User: The target is a bacterial hydrogenase formation chaperone of the HypC/HybG/HupF family, and the binder is a 93-residue minibinder.

Target sequence: MCLAIPGKIISFEHLKDSPLMAKVSFGGIVKSVCMDWLPDSQVGDYVMVHVGYAISKVDEDEAEETLRLVKEMENQLNNDLNNN

Starting design: SDEEEEAGASPEDRRLMRLLRWLKRQVELLDPNQPEQLREESIQLLKIMRLLAKMKGSKKSKRRFIRILRRAKRKFPKEYRDDAERIIREVEN

Predicted structure:
């Protein structure tokens, strides 16, 4: 999915000679995300992630509503495919 | 501010307003210099926009949604602009 979706920062990865990376959870799936645009972020913060980069902070309520919308969209896509 | 609007709105309308903020950001991220990504994102956004068009909202929320839809239509590849226009008409009614 190319859309920007929110995730929760679980931990930071501090690798030598690497961009600032964090593990971000998207409702159970964890991916490494570049945090260079949001260096003041902390574990537990919610961030909007687009194409592997955290682009903004979001509050928890906004993140939860967005994830529900994305899940509902995925469910409707599955129903449409099944009804074909 | 969003906080002042949230205090006066129903729970369903506040939910729609939050989703419209997210949607506006998706439309802002559309990049005409990335045509494959633009096409894929436009398809995904149309599906989400159809979902949002079914939600009940205030006149204020519907006006905000229409502004976002028109901005998206101008950025979409030509083959998706009629679909965006149909959603605009649905929200207006």
């Amino acid at each position: 999915m190319c859309l920007a979706i929110p995730g929760k920062i679980i931990s930071f990865e501090h690798l030598k000679d690497s961009p600032l990376m964090a593990k971000v959870s998207f409702g159970g799936i964890v991916k490494s995300v570049c945090m260079d645009w949001l260096p003041d972020s902390q574990v537990g913060d919610y961030v909007m992630v687009h194409v592997g980069y955290a682009i903004s902070k979001v509050d928890e309520d906004e993140a939860e509503e967005t994830l529900r919308l994305v899940k509902e969209m995925e469910n409707q896509l599955n129903n449409d495919l099944n009804n074909n | 501010s969003d906080e002042e609007e949230e205090a006066g709105a129903s729970p369903e309308d506040r939910r729609l307003m939050r989703l419209l903020r997210w949607l506006k950001r998706q439309v802002e991220l559309l990049d005409p210099n990335q045509p494959e990504q633009l096409r894929e994102e436009s398809i995904q956004l149309l599906k989400i926009m159809r979902l949002l068009a079914k939600m009940k909202g205030s006149k204020k929320s519907k006006r905000r949604f229409i502004r976002i839809l028109r901005r998206a239509k101008r950025k979409f590849p030509k083959e998706y602009r009629d679909d965006a226009e149909r959603i605009i008409r649905e929200v207006e009614n």

How does the starting design sit?

Expert: Every structure and binding outcome here comes from computation rather than experiment. The binder uses its second and third helices. From helix 2, W22 and Q26 hydrogen-bond to the backbone of target A4, L29 rests on target I55, and R15 and R21 form salt bridges with target E65 and E62, respectively. From helix 3, E41, Q44 and L45 gather around the target's N-terminal loop. Binder L19, I48, L51 and L52 cover L69 on a target helix.

User: Does a variant with the binder swaps E41R and L45F retain, exceed or fall short of the starting design's binding?

Expert: It is predicted to fall short. In helix 3, E41 touches target C2 and L3 and hydrogen-bonds to H50, while L45 also lies against L3. The variant has no reliable placement on the target. Charge reversal or crowding by the ring could be responsible, but the swaps come together. The starting design remains the running best.

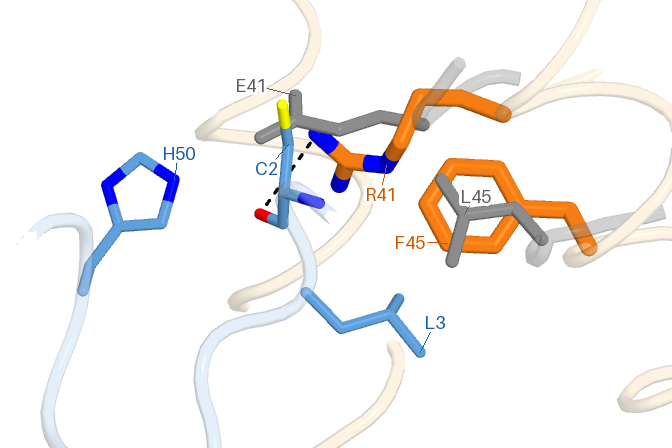
E41R and L45F near target C2, L3 and H50, with old side chains in gray, new ones in orange and target residues in blue. In every panel, a dashed line is a polar contact in that particular model; the text goes by what most predictions agree on, which may be fewer bonds.

User: Would L19I with R21N make the binder better?

Expert: Probably not; predicted binding looks unchanged. In helix 2, I19 keeps leucine's contact with target L69 but not with E65, and N21 gives up the salt bridge to target E62. Binder R15, I48 and L52 also lose contacts, while R18 gains target E65 and W22 gains target M73. These shifts may offset each other. Neither swap is kept.

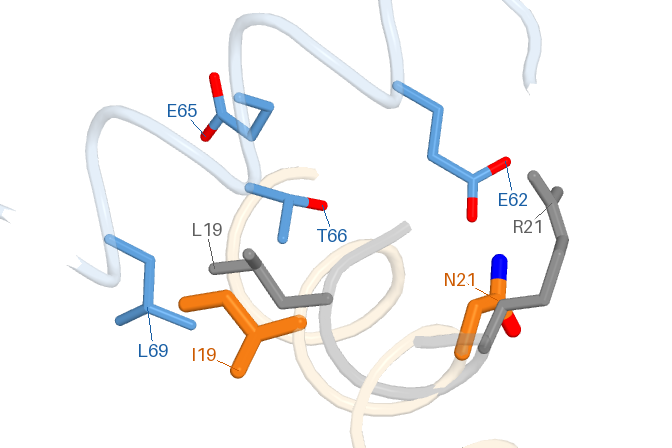
L19I and R21N with target E62, E65, T66 and L69.

User: Would E40R leave the binder binding any differently from the running best?

Expert: No, essentially no differently in the model. Either side chain at this helix 3 position touches target C2, so charge seems to matter little here. E40 stays.

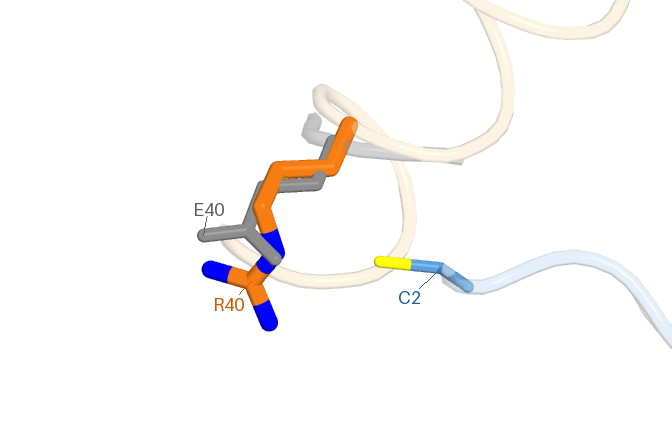
E40R beside target C2.

User: Would the binder bind better or worse after I48M?

Expert: Far better, by prediction. I48, in helix 3, contacts target L69 and M73. Methionine keeps M73 and trades L69 for target M1 and L77. Its longer, unbranched chain plausibly spans the space between the target's N-terminus and its helix. Meanwhile, binder R15 moves from target E65 to L69, L19 leaves E65, and R18 picks up E65 and a salt bridge to target E62. This variant becomes the running best.

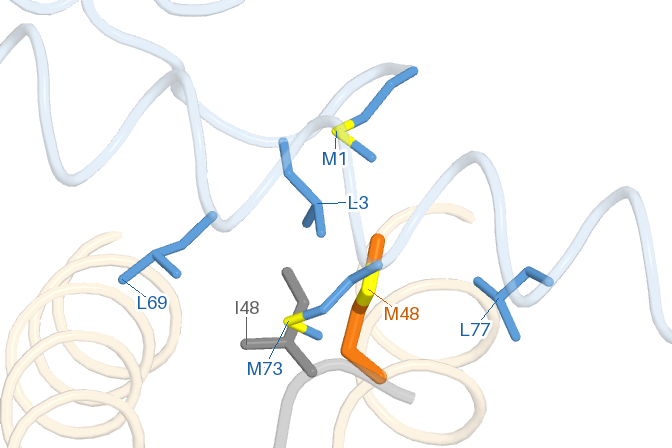
I48M among target M1, L3, L69, M73 and L77.

User: If the running best acquires L29Y, which direction would binding move?

Expert: Sharply downward, most likely. In the running best, L29 of helix 2 sits against target H50 and I55. Tyrosine keeps I55 but exchanges H50 for A4. Some contacts appear elsewhere, but binder M48 loses target M1, L51 loses target L77, and R18 shifts its salt bridge from target E62 to E65. The ring may be too bulky, nudging the whole binder. L29 stays.

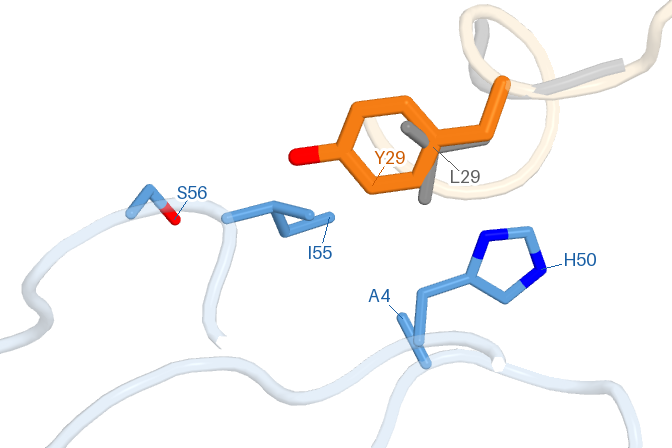
L29Y with target A4, H50, I55 and S56.

User: Predict the effect of L29A with L51V on complex formation.

Expert: Complex formation is predicted to be strongly disfavored. Binder L29 covers target H50 and I55, and L51, in helix 3, covers target M73, Q76 and L77. With both shortened, no dependable binding arrangement emerges. Lost hydrophobic contact at separate patches is a plausible cause, though neither swap can be singled out. Both leucines stay.

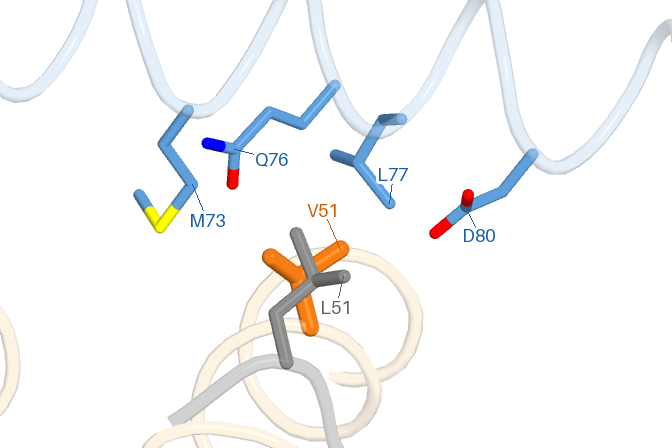
L51V with target M73, Q76, L77 and D80.

User: Does the variant with E3R and Q37E retain, exceed or fall short of the running best's binding?

Expert: It falls far short in the prediction. Position 3, in helix 1, has no lasting target contact before or after. Q37, in helix 3, only grazes target H50 and V51, and glutamate loses even that. Binder M48 also loses target M1. These small changes do not explain so large a drop. Both swaps are discarded.

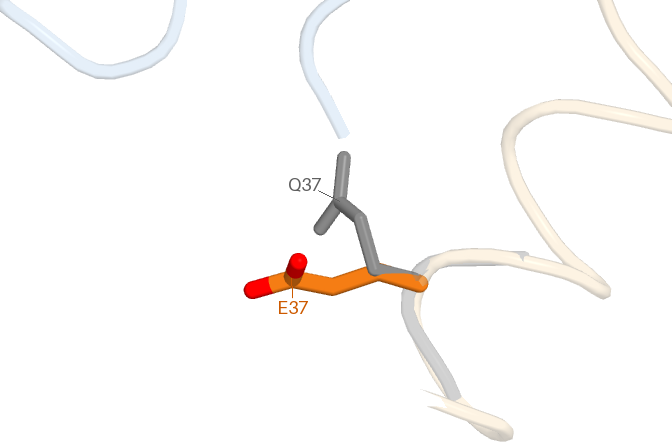
Q37E, with the old binder laid onto the new pose and no target residue close enough to draw.

User: Would L19F with L45V make the binder better?

Expert: Probably not; predicted binding looks much worse. F19 touches target L69 and M73 just as leucine does, but V45 hardly reaches target L3. Binder R15 loses target L69, R18 its bridge to target E62, and M48 its contact with target M1. Valine may be too short, or the ring may push helix 2 out of place. Neither is kept.

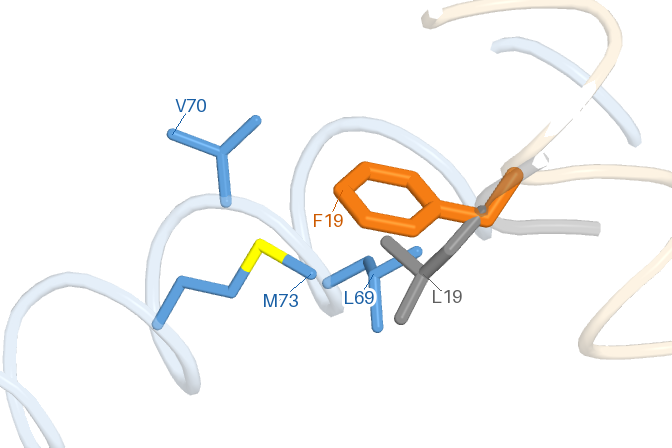
L19F against target L69, V70 and M73.

User: Would W22R with R25E change how the binder binds, compared with the running best?

Expert: Yes, it is expected to bind far more weakly. W22, in helix 2, nestles against target L3, T66 and V70 and hydrogen-bonds to the A4 backbone, whereas nearby R25 has no consistent target partner. The variant finds no convincing position on the target. Losing tryptophan's broad ring and hydrogen bond is the likelier cause, although it is not tested alone. The running best stands.

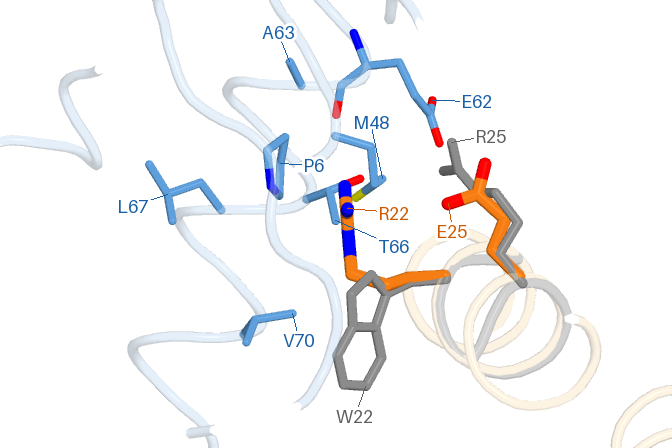
W22R and R25E, with the variant laid onto the earlier design's pose, near target P6, M48, E62, T66 and V70.

User: Would binding be better or worse after Q44I?

Expert: Much worse, the model suggests. Q44, in helix 3, lies along target M1, C2 and L3 and hydrogen-bonds to the C2 backbone. Isoleucine cannot make that bond and touches only L3, while binder M48 shifts from target M1 to L3. An exposed loop backbone probably suits an amide better than a branched hydrocarbon. Q44 stays.

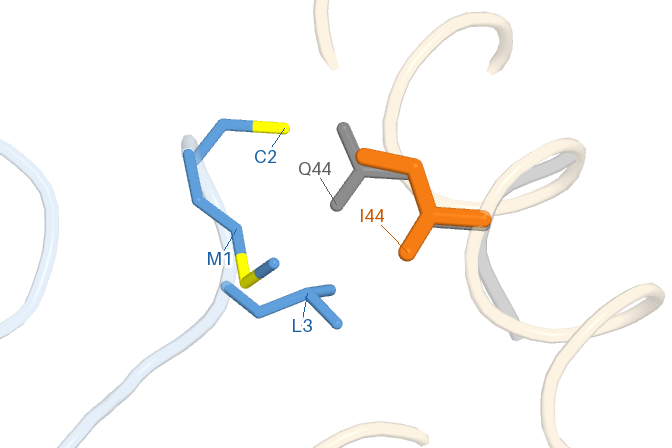
Q44I beside target M1, C2 and L3.

User: Suppose the running best acquires K47P. Which way would binding move?

Expert: Downward, most likely. Lysine and proline both touch target L77, so the contacts do not account for it. Proline lacks the backbone NH that a helix uses for hydrogen bonding and may distort helix 3. K47 stays.

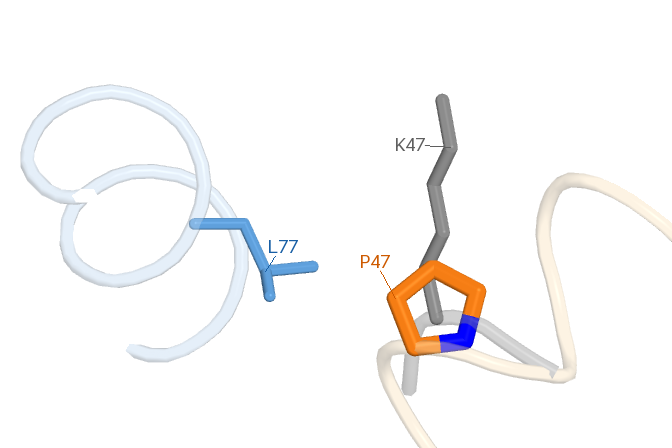
K47P next to target L77.

User: Predict what R25V with M48K does to complex formation.

Expert: Complex formation is predicted to be favored. Position 25 makes no stable target contact as either residue. Binder K48 keeps methionine's contacts with target M73 and L77, exchanges M1 for L3, and adds a salt bridge to target E74. Binder W22 also gains target M73. Lysine seems suited to laying its hydrocarbon stem on a nonpolar patch while its charged tip reaches an acid, although R25V may contribute too. Both swaps enter the running best.

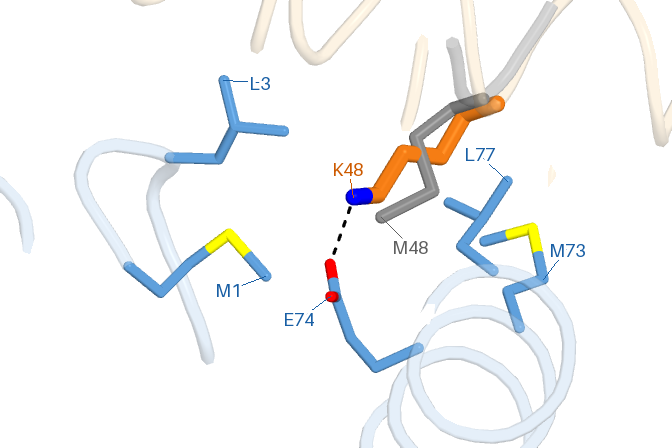
M48K among target M1, L3, M73, E74 and L77.

User: Does the variant with L29K and E41K retain, exceed or fall short of that binding?

Expert: It is computed to fall far short. The binder adopts a different pose, in which K29 pairs with target D80 instead of covering H50 and I55. K41 holds none of glutamate's contacts with target C2, L3 and H50. Positive charge at either position may spoil the original fit, and the new salt bridge apparently cannot compensate. Neither swap is kept.

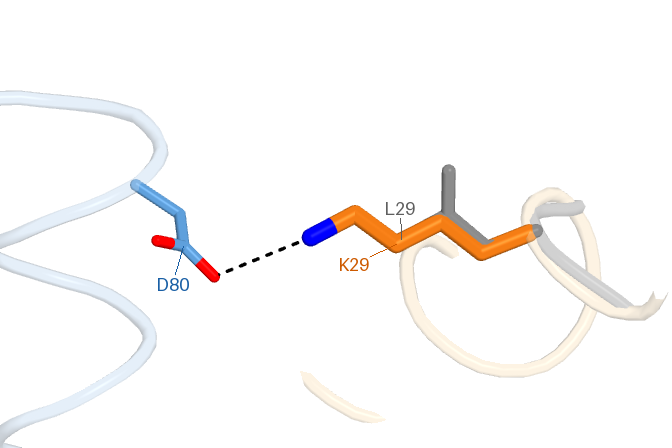
L29K and target D80, with the old binder laid onto the new pose.

User: Would L29I make the binder better?

Expert: Probably not; the prediction is about the same. Isoleucine covers target H50 and I55 as leucine does. Set beside the tyrosine variant, this suggests that a medium-sized aliphatic side chain fits here, whichever way it branches. L29 stays.

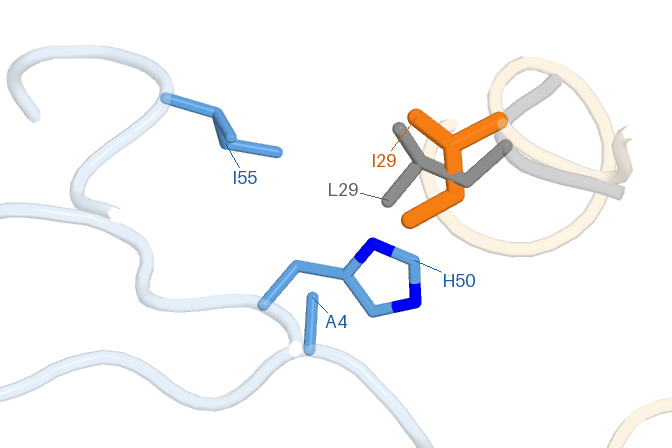
L29I with target A4, H50 and I55.

User: Would R18S with K48E leave the binder binding any differently?

Expert: Yes, far more weakly in the model. R18, in helix 2, runs along target E62, E65 and L69 and forms a salt bridge with E62, while serine just brushes E65 and L69. Binder E48 keeps only target M73, losing L3, L77 and the bridge to E74, which it would tend to repel. Both swaps remove a positive charge facing an acid, so either could matter. Both are discarded.

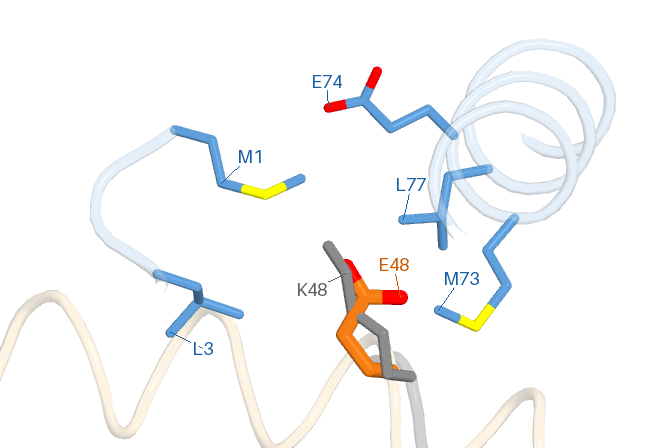
K48E with target M1, L3, M73, E74 and L77.

User: Would the binder bind better or worse after R18N alone?

Expert: Worse, by prediction. Asparagine keeps target L69 and gains a hydrogen bond to target T66, but loses E65 and the E62 salt bridge. A short, neutral side chain seems a poor substitute for arginine along this acidic stretch, which also fits the serine variant. R18 stays.

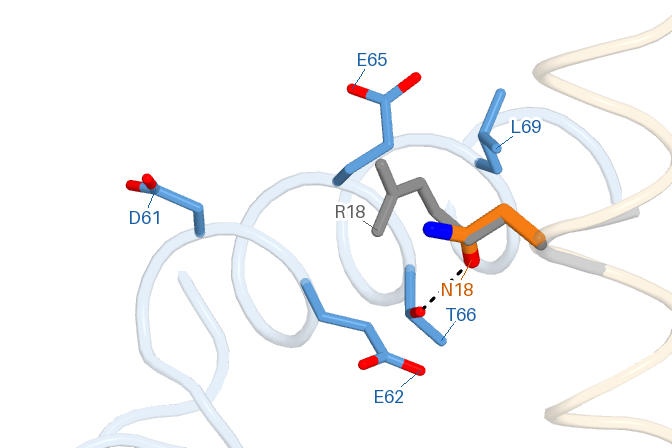
R18N near target D61, E62, E65, T66 and L69.

User: If the running best acquires R21Y, where would binding go?

Expert: Down, most likely. Tyrosine gives up the salt bridge to target E62 and finds no regular partner, and binder R18 no longer packs against E62. The earlier variant containing R21N loses the same bridge without a net cost, so tyrosine's bulk or the effect on R18 may matter too. R21 stays.

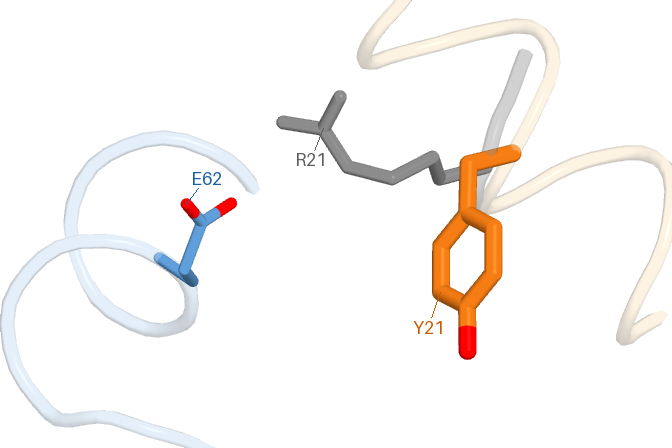
R21Y near target E62.

User: Predict the outcome of L51F for complex formation.

Expert: It is predicted to leave complex formation essentially unaffected. Phenylalanine covers target M73, Q76 and L77, as leucine does. Binder L19 gains target V70, while K47 loses target L77 and K48 loses target L3. There seems to be room for a ring but no net benefit, so L51 stays.

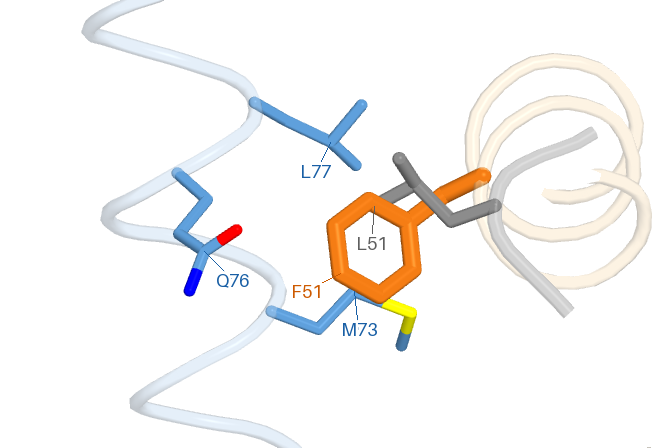
L51F against target M73, Q76 and L77.

User: Which design is best overall?

Expert: The one carrying R25V and I48K relative to the start, with lysine arriving by way of methionine. It is predicted to bind far better than the starting design, and its interface is modelled with confidence.

Final design: SDEEEEAGASPEDRRLMRLLRWLKVQVELLDPNQPEQLREESIQLLKKMRLLAKMKGSKKSKRRFIRILRRAKRKFPKEYRDDAERIIREVEN

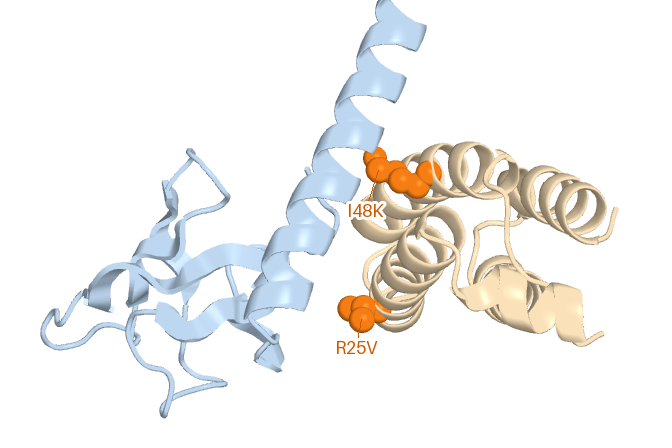
The whole final complex, with the target in pale blue, the binder in pale orange and side chains that differ from the start as orange spheres.

User: What does this target want from a binder?

Expert: The predictions favor hydrophobic cover with positive charges facing the target's acids. Binder position 48 does best with a long, flexible side chain reaching target M73 and L77, and lysine also pairs with target E74. Position 29 suits leucine or isoleucine against target H50 and I55, and position 51 accepts leucine or phenylalanine. Q44 is favored beside the target's N-terminal loop, and R18 and, less clearly, R21 beside target E62. Binder W22, E41 and L45, all touching target L3, look worth keeping, though each is changed only in a paired swap. Binder Q26, at the backbone of target A4, is untested.

The predictions argue against tyrosine at binder position 21 or 29, asparagine at 18, isoleucine at 44 and proline at 47. With less certainty, because the swaps are paired, they also disfavor positive charge at 29 or 41, negative charge at 48, and shrinking the leucines at 29, 45 and 51.